The starting design was a 65-residue minibinder that lay against a bacterial thioesterase with one strand and one helix.

Target sequence: MTLDDLKPGLRHTETIRVGEAVAVPAQAQLFDPSTEMPPVFATAQMIAFVEWTCVHALAPYLAPGQRTVGTRVEMTHSAATPIGMIVTAEVELVEIDGRRFRFHARCRDEVETIGEGFHERMVIDHARFMERLARKRPR

Starting design: SVEFHFIFDADGQLTDFTYRHDDDAESRRTAYLRLARWRDYWAREGRLQDPEVIAKFERRLAELA

Structure prediction before any mutation:
Amino acid sequence: MTLDDLKPGLRHTETIRVGEAVAVPAQAQLFDPSTEMPPVFATAQMIAFVEWTCVHALAPYLAPGQRTVGTRVEMTHSAATPIGMIVTAEVELVEIDGRRFRFHARCRDEVETIGEGFHERMVIDHARFMERLARKRPR
Amino acid sequence: SVEFHFIFDADGQLTDFTYRHDDDAESRRTAYLRLARWRDYWAREGRLQDPEVIAKFERRLAELA
């Protein structure tokens, strides 16, 4: 399977259990460790879950030296999910433009839809990307 | 069409999966290729360690072969 086999309509679904590591209090340790925060699924971690669900959706079509990088996120997070519940992300490929891939994403917990929106990823050659990245560092 | 659903615990370990495909030869072949690629991918990432899940992958691949 290669990238040329990809078409709009590709669907991929993943489910995770919300643990402490993906909840708001764990994030607060990096920023405001004294502030008590609600023990719910963090918005940034819902976004990461969607991103990685999209990474995985494309993974079977990539050559060994290829990766994807995120280029756009447009998501709402409309309901809270407590630690211990499961969350499901369903992504669908809706647009292909060269090496750019646009997904629609929907997240649900056990009760309701908790997030919805779009995510875009760009296919890269890892070695060439790392060479280009190295040029940002002054010598 | 072919669709996959992968289920992970709080530690990021794969605990189950389901899939479905249309009843034609091309869809069955696609399901085989993608499922084999997924088994190798999850194993490489250290996310496929449960013997029951590993056995399920091998049974499903044999059925699709």

All structures and effects on binding described here were predicted by computation, and none was measured. Target residues are labelled as such, and all others belong to the binder.

The binder's first strand paired with a target strand through backbone hydrogen bonds from F4, F6 and F8 to target T13 and T15, while E3 formed a salt bridge with target R11. On the helix, L33 and R34 met target M1, and R37, W38, Y41 and W42 covered the region around target H56, A59 and P60. Each mutant was made from the baseline, the best design up to that point, and compared with it.

R34I replaced a helix arginine that rested against target M1. Predicted binding was stronger, and the mutant became the baseline. I34 kept that contact and also reached target P60, although L33 lost its contact with target M1. A branched hydrocarbon probably suited these two nonpolar neighbours better than a charged side chain.

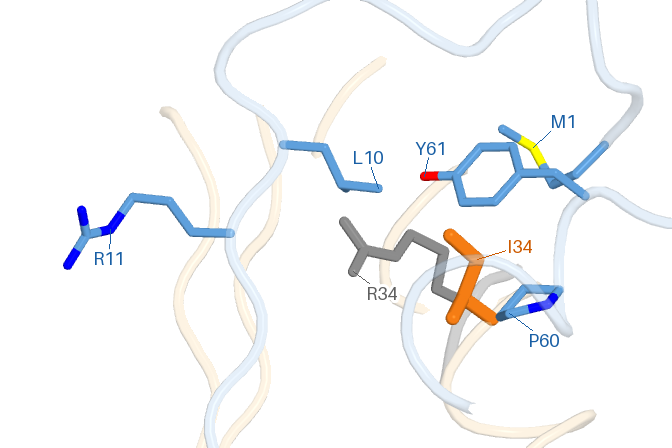
R34I near target M1 and P60, with the old side chain in gray, the new one in orange and target residues in blue. Here and below, any dashes link polar atoms that lie close in one sampled model; only those that persist from model to model count as bonds in the text.

A25P+I34R changed a helix alanine with no consistent target contact and the isoleucine touching target M1 and P60. The pair was expected to hurt. P25 made no lasting contact either, and R34 reached only target M1. Reversing the earlier gain plausibly explained the result, though proline may also have disturbed the helix.

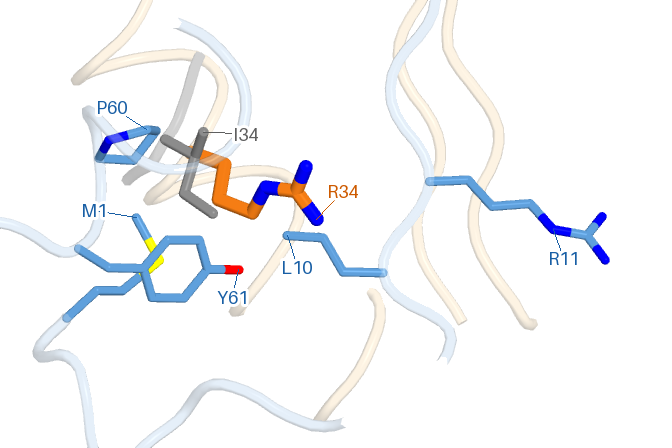
I34R beside target M1, P60 and Y61.

W42F put a smaller ring in place of the helix tryptophan lying against target H56. Predicted binding was weaker. F42 only grazed that histidine, suggesting that it could not cover the same surface with the surrounding residues as they then stood.

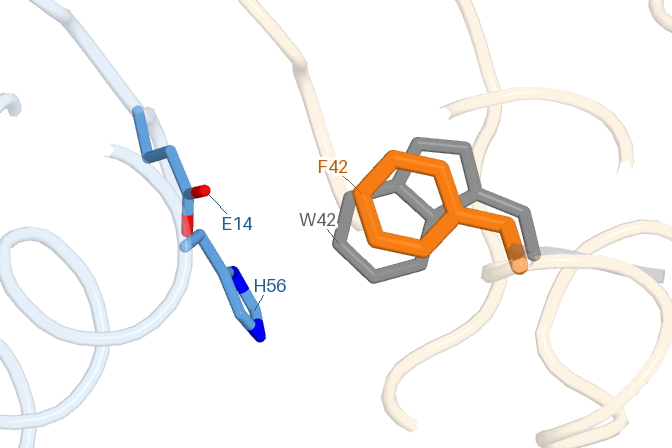
W42F with target E14 and H56.

E3R+R37M altered the glutamate paired with target R11 and the arginine that touched target P60 and hydrogen-bonded to its backbone. The combination was predicted to be severely damaging. The mutant could not be placed reliably on the target, so its contacts were unknown. Repulsion between R3 and target R11 and the loss of a hydrogen-bond donor at position 37 were both possible causes.

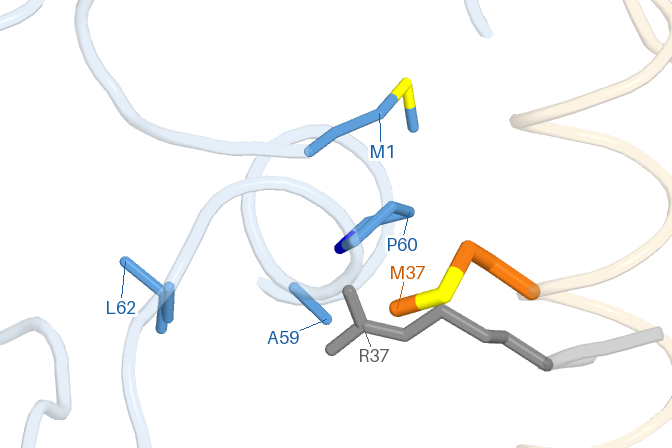
R37M among target M1, A59, P60 and L62.

F8Q replaced a strand phenylalanine that lay against target E14 and I16 and made backbone hydrogen bonds to target T15 and R17. The substitution was expected to hurt. Q8 still touched target I16 and hydrogen-bonded to target E14, and Y41 gained a hydrogen bond to target H56, but the backbone link to target R17 disappeared. A flat ring may have supported this end of the strand better than a flexible amide.

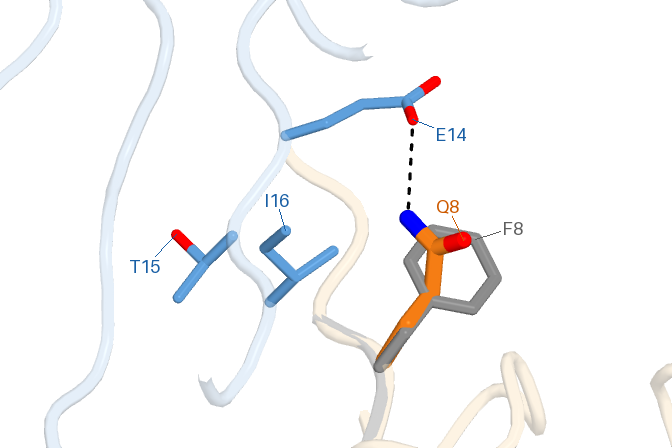
F8Q next to target E14, T15 and I16.

In Y41L, leucine took the place of a helix tyrosine in contact with target H56. Predicted binding weakened. L41 lost the histidine and merely brushed target A59, probably because it lacked the reach and broad face of an aromatic ring.

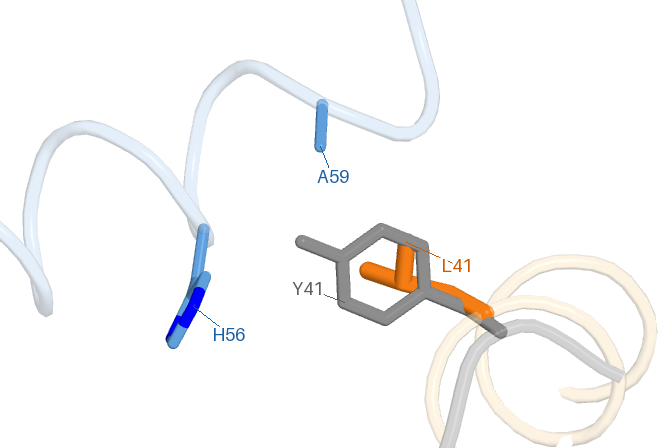
Y41L with target H56 and A59.

W38Y+W42F exchanged two helix tryptophans, the first touching target H12, H56 and P60 and the second target H56. Together the substitutions were expected to help, and both joined I34 in the baseline. Y38 retained those neighbours and added hydrogen bonds to target H12 and the backbone of target H56. F42 now sat against target H56, while E3 lost its salt bridge. Since W42F alone had been unfavourable, the gain probably came from Y38 or from the way the two smaller rings fitted together.

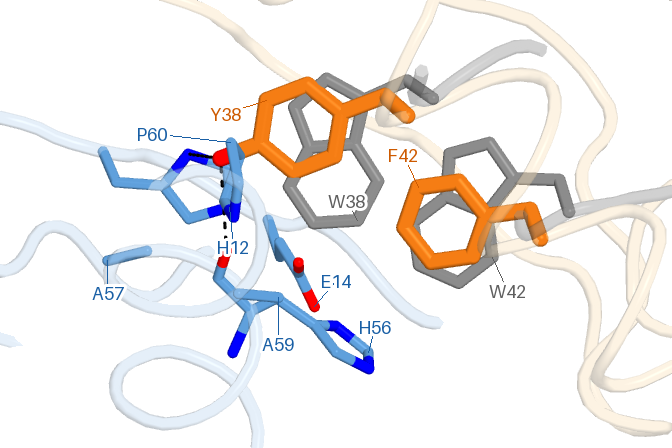
W38Y+W42F among target H12, E14, H56 and P60.

H5N+A10G changed a strand histidine that touched target T13 and E14 and hydrogen-bonded to target T15, along with a loop alanine that skimmed target R17 and G19. This mutant had weaker predicted binding. N5 kept only target T13, G10 stayed marginally in touch with target R17, and F8 lost target I16 and its backbone bond to target R17. Either the shorter side chain or a more flexible loop could have loosened the strand.

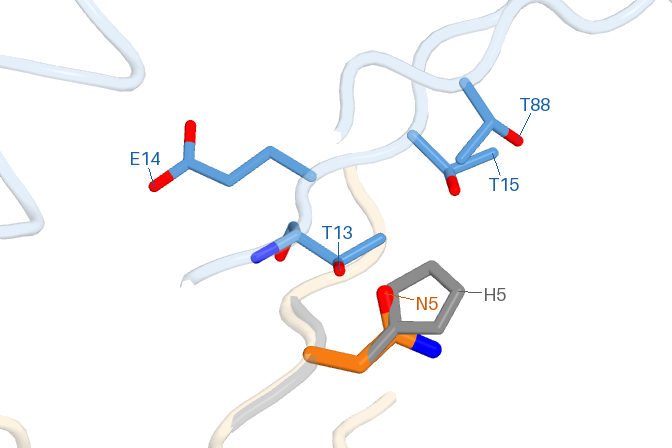
H5N near target T13, E14 and T15.

Y41F+F42Y moved a hydroxyl from the ring touching target H56 and A59 to the adjacent ring, which touched target H56. The swap was predicted to be damaging. Y42 hydrogen-bonded to target E14 and H56, but F41 lost target A59, and Y38 lost its hydrogen bond to target H12 and its packing against target H56. The new polar contacts apparently came at the expense of the neighbouring fit.

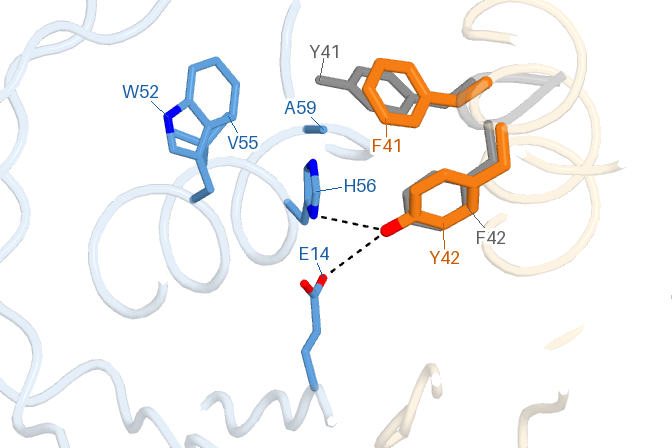
Y41F+F42Y with target E14, H56 and A59.

F6Y+F42M replaced the strand phenylalanine lying against target H12 and the helix phenylalanine against target H56. Predicted binding was much weaker. Both new residues kept the old contacts, including the backbone bonds from position 6 to target T13 and T15, and E3 regained its salt bridge. The contacts did not explain the loss, and neither substitution could be singled out.

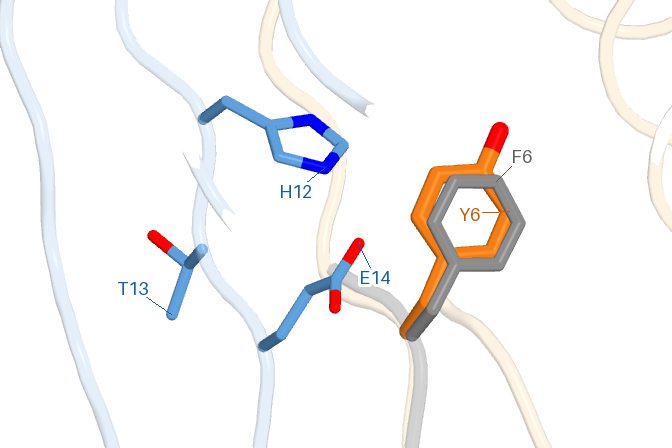
F6Y beside target H12, T13 and E14.

F4M+H5A altered adjacent strand residues, F4 with its backbone bond to target T13 and H5 with its contacts to target T13, E14 and T15. The pair was expected to hurt greatly. M4 preserved the backbone bond, but A5 reached only target T13. Y38 also lost its hydrogen bond to target H12, while T30 came against target M1. Removing the histidine ring probably contributed, though the share due to F4M was unknown.

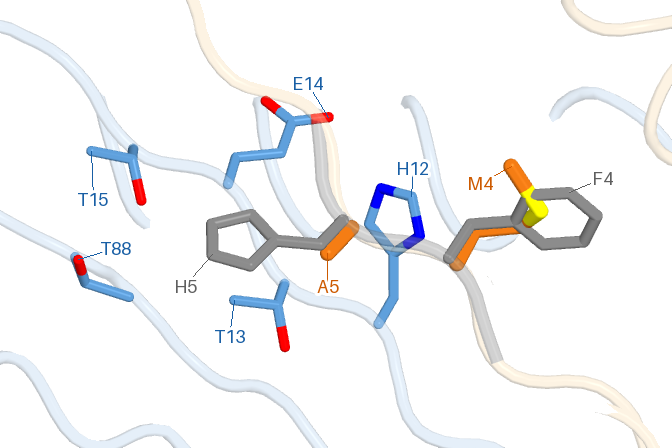
F4M+H5A alongside target H12, T13, E14 and T15.

F4L+L33F changed the phenylalanine whose backbone bonded to target T13 and a helix leucine in faint contact with target M1. Weaker binding was predicted. Both positions kept their contacts, yet F8 lost its backbone bond to target R17 and Y38 its hydrogen bond to target H12. The effect may have been indirect, through a shift in how the strand and helix sat together.

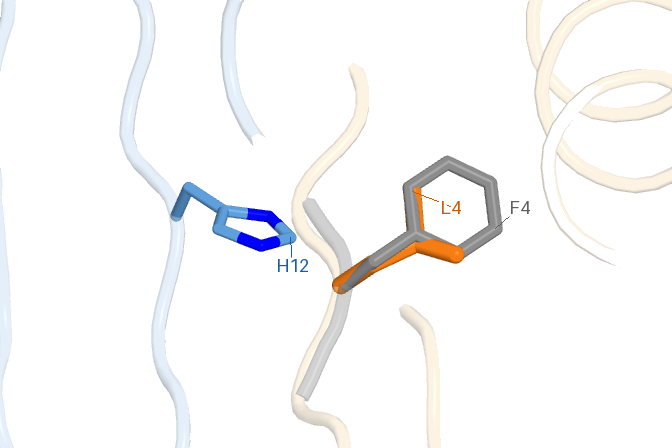
F4L near target H12.

R37K+Y38W replaced the arginine that touched target M1 and P60 and bonded to both their backbones, plus the tyrosine bonded to target H12 and H56. These substitutions were predicted to be highly damaging. All of those hydrogen bonds vanished, although the E3 salt bridge returned. K37 touched only target P60, and W38 still lay against target H12, H56 and P60. Keeping a positive charge and an aromatic ring seemed insufficient without suitably placed hydrogen-bonding groups.

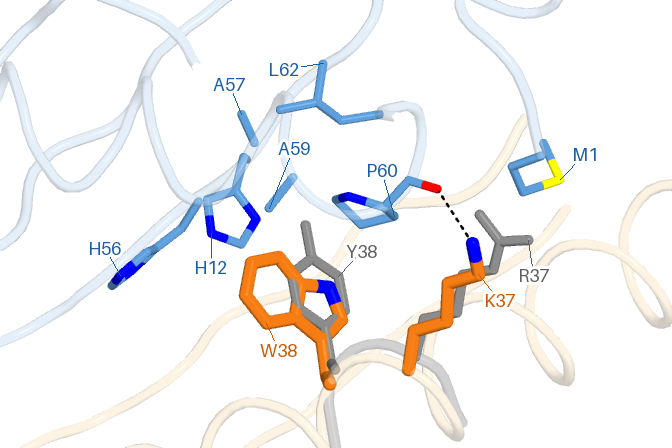
R37K+Y38W among target M1, H12, H56 and P60.

H5S shortened the histidine spanning target T13, E14 and T15. Predicted binding was weaker. S5 touched only target T13, and F8 lost its backbone bond to target R17. A restored E3 salt bridge and a contact between T30 and target M1 did not compensate. As a lone substitution, it suggested that position 5 needed histidine's reach as well as its polarity.

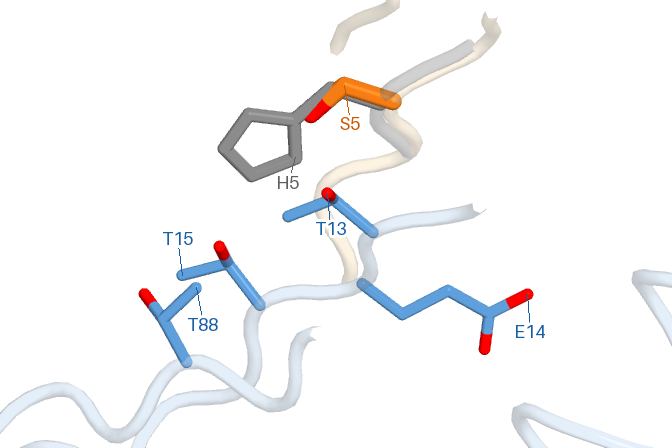
H5S with target T13, E14 and T15.

H5T+Y38W changed both the histidine hydrogen-bonded to target T15 and the tyrosine set among target H12, H56 and P60. Far weaker binding was predicted. T5 retained only target T13, and W38 kept the backbone bond to target H56 but made no hydrogen bond to target H12. Along the strand, E3 lost target R11 and I7 lost target T15, while F6 gained target E14. Disturbing the strand and helix at once probably compounded the cost.

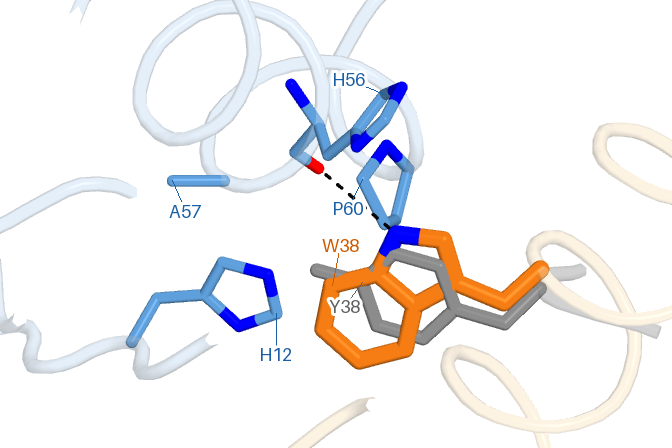
Y38W beside target H12, H56, A57 and P60.

H5T+T30I combined the same replacement of the histidine facing target T13, E14 and T15 with a change to a helix threonine that grazed target M1. It was expected to hurt. T5 again held only target T13, and I7 again lost target T15, although A10 gained target R17. I30 remained at the fringe of target M1. The pattern resembled H5S, making position 5 the likelier cause.

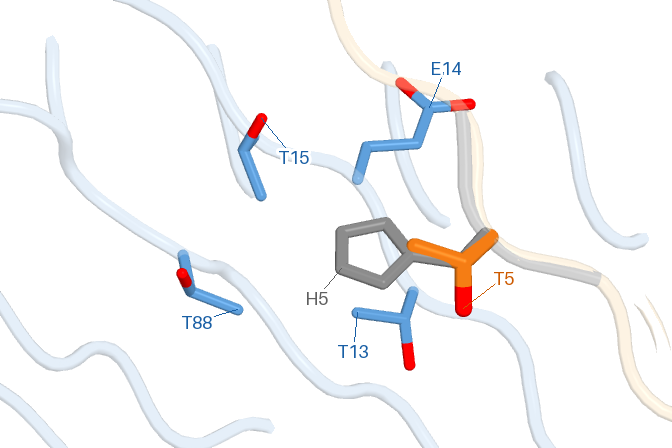
H5T near target T13, E14, T15 and T88.

F8H put a polar ring in place of the phenylalanine against target E14 and I16. It was predicted to be tolerated, with binding about unchanged, and the baseline kept F8. H8 lost target I16 but touched and hydrogen-bonded to target E14 and, unlike glutamine, preserved the backbone bonds to both target T15 and R17. Elsewhere, E3 regained its salt bridge, F6 reached target E14, and Y38 lost its hydrogen bond to target H12. Ring shape appeared to matter more here than hydrophobicity.

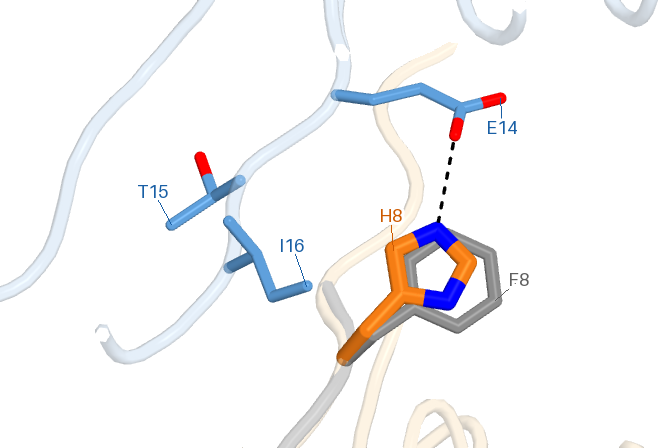
F8H next to target E14, T15 and I16.

I7E+Y38L replaced the strand isoleucine resting on target T15 and the tyrosine contacting target H12, H56 and P60. The change was predicted to be damaging. E7 still touched target T15, whereas L38 kept only target P60 and made no hydrogen bonds. The missing ring and hydroxyl offered the more visible explanation, but glutamate also favours strands less than isoleucine does.

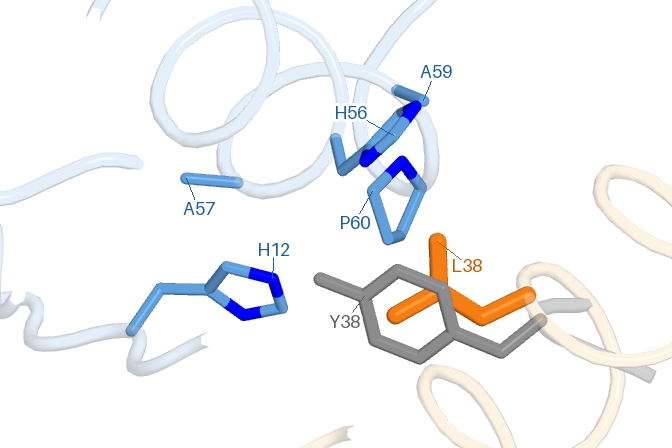
Y38L among target H12, H56 and P60.

V2I+R37Y altered a strand valine at the edge of target R11 and the arginine bonded to the backbones of target M1 and P60. Predicted binding was essentially unchanged, and neither substitution was carried forward. I2 remained peripheral, while Y37 lay against target A59 and P60 and hydrogen-bonded to the backbone of target A59. T30 gained target M1, and Y38 lost its hydrogen bond to target H12 and its packing against target H56. Tyrosine may have stood in for arginine by finding another backbone partner.

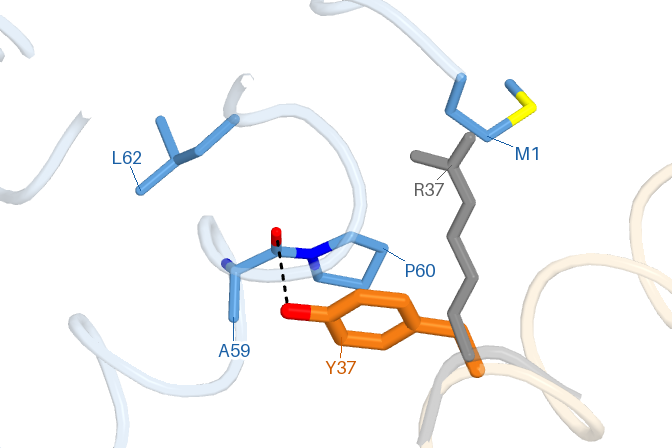
R37Y with target M1, A59, P60 and L62.

The best design overall was R34I+W38Y+W42F. Its predicted binding was much stronger than that of the starting design, and its interface was modelled with confidence.

Final design: SVEFHFIFDADGQLTDFTYRHDDDAESRRTAYLILARYRDYFAREGRLQDPEVIAKFERRLAELA

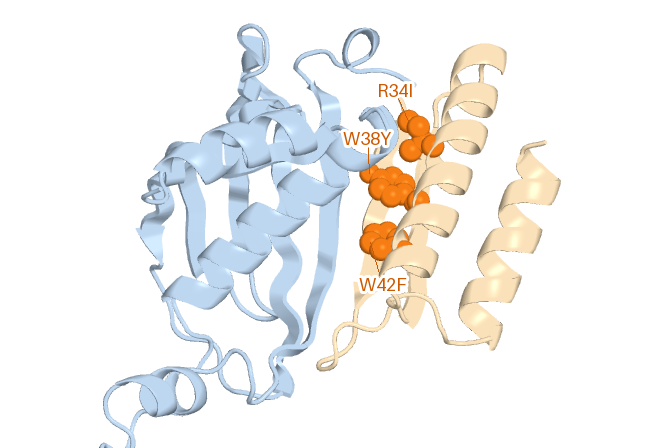
The whole final complex, with the target in pale blue, the binder in pale orange and the side chains that differ from the start as orange spheres.

Against this target, the predictions favoured a strand paired through the backbones of positions 4, 6 and 8 with target T13, T15 and R17. They preferred histidine at position 5, where it spanned target T13 to T15, and a ring at position 8, either phenylalanine or histidine. Phenylalanine was the safer choice at positions 4 and 6, though these were changed only alongside other residues. The salt bridge from E3 to target R11 appeared dispensable, but the one mutant that reversed this charge, together with R37M, fared very poorly.

On the helix, the predictions favoured nonpolar isoleucine at position 34 against target M1 and P60, and a side chain at position 37 able to hydrogen-bond to the target backbone, as arginine and tyrosine did. Around target H56 they preferred the aromatic group Y38, Y41 and F42, with F42 favoured only in the company of Y38. They argued against small side chains at position 5, glutamine at position 8, arginine at position 34 and non-aromatic replacements in that group. Added hydrogen bonds brought no predicted benefit when they displaced existing packing.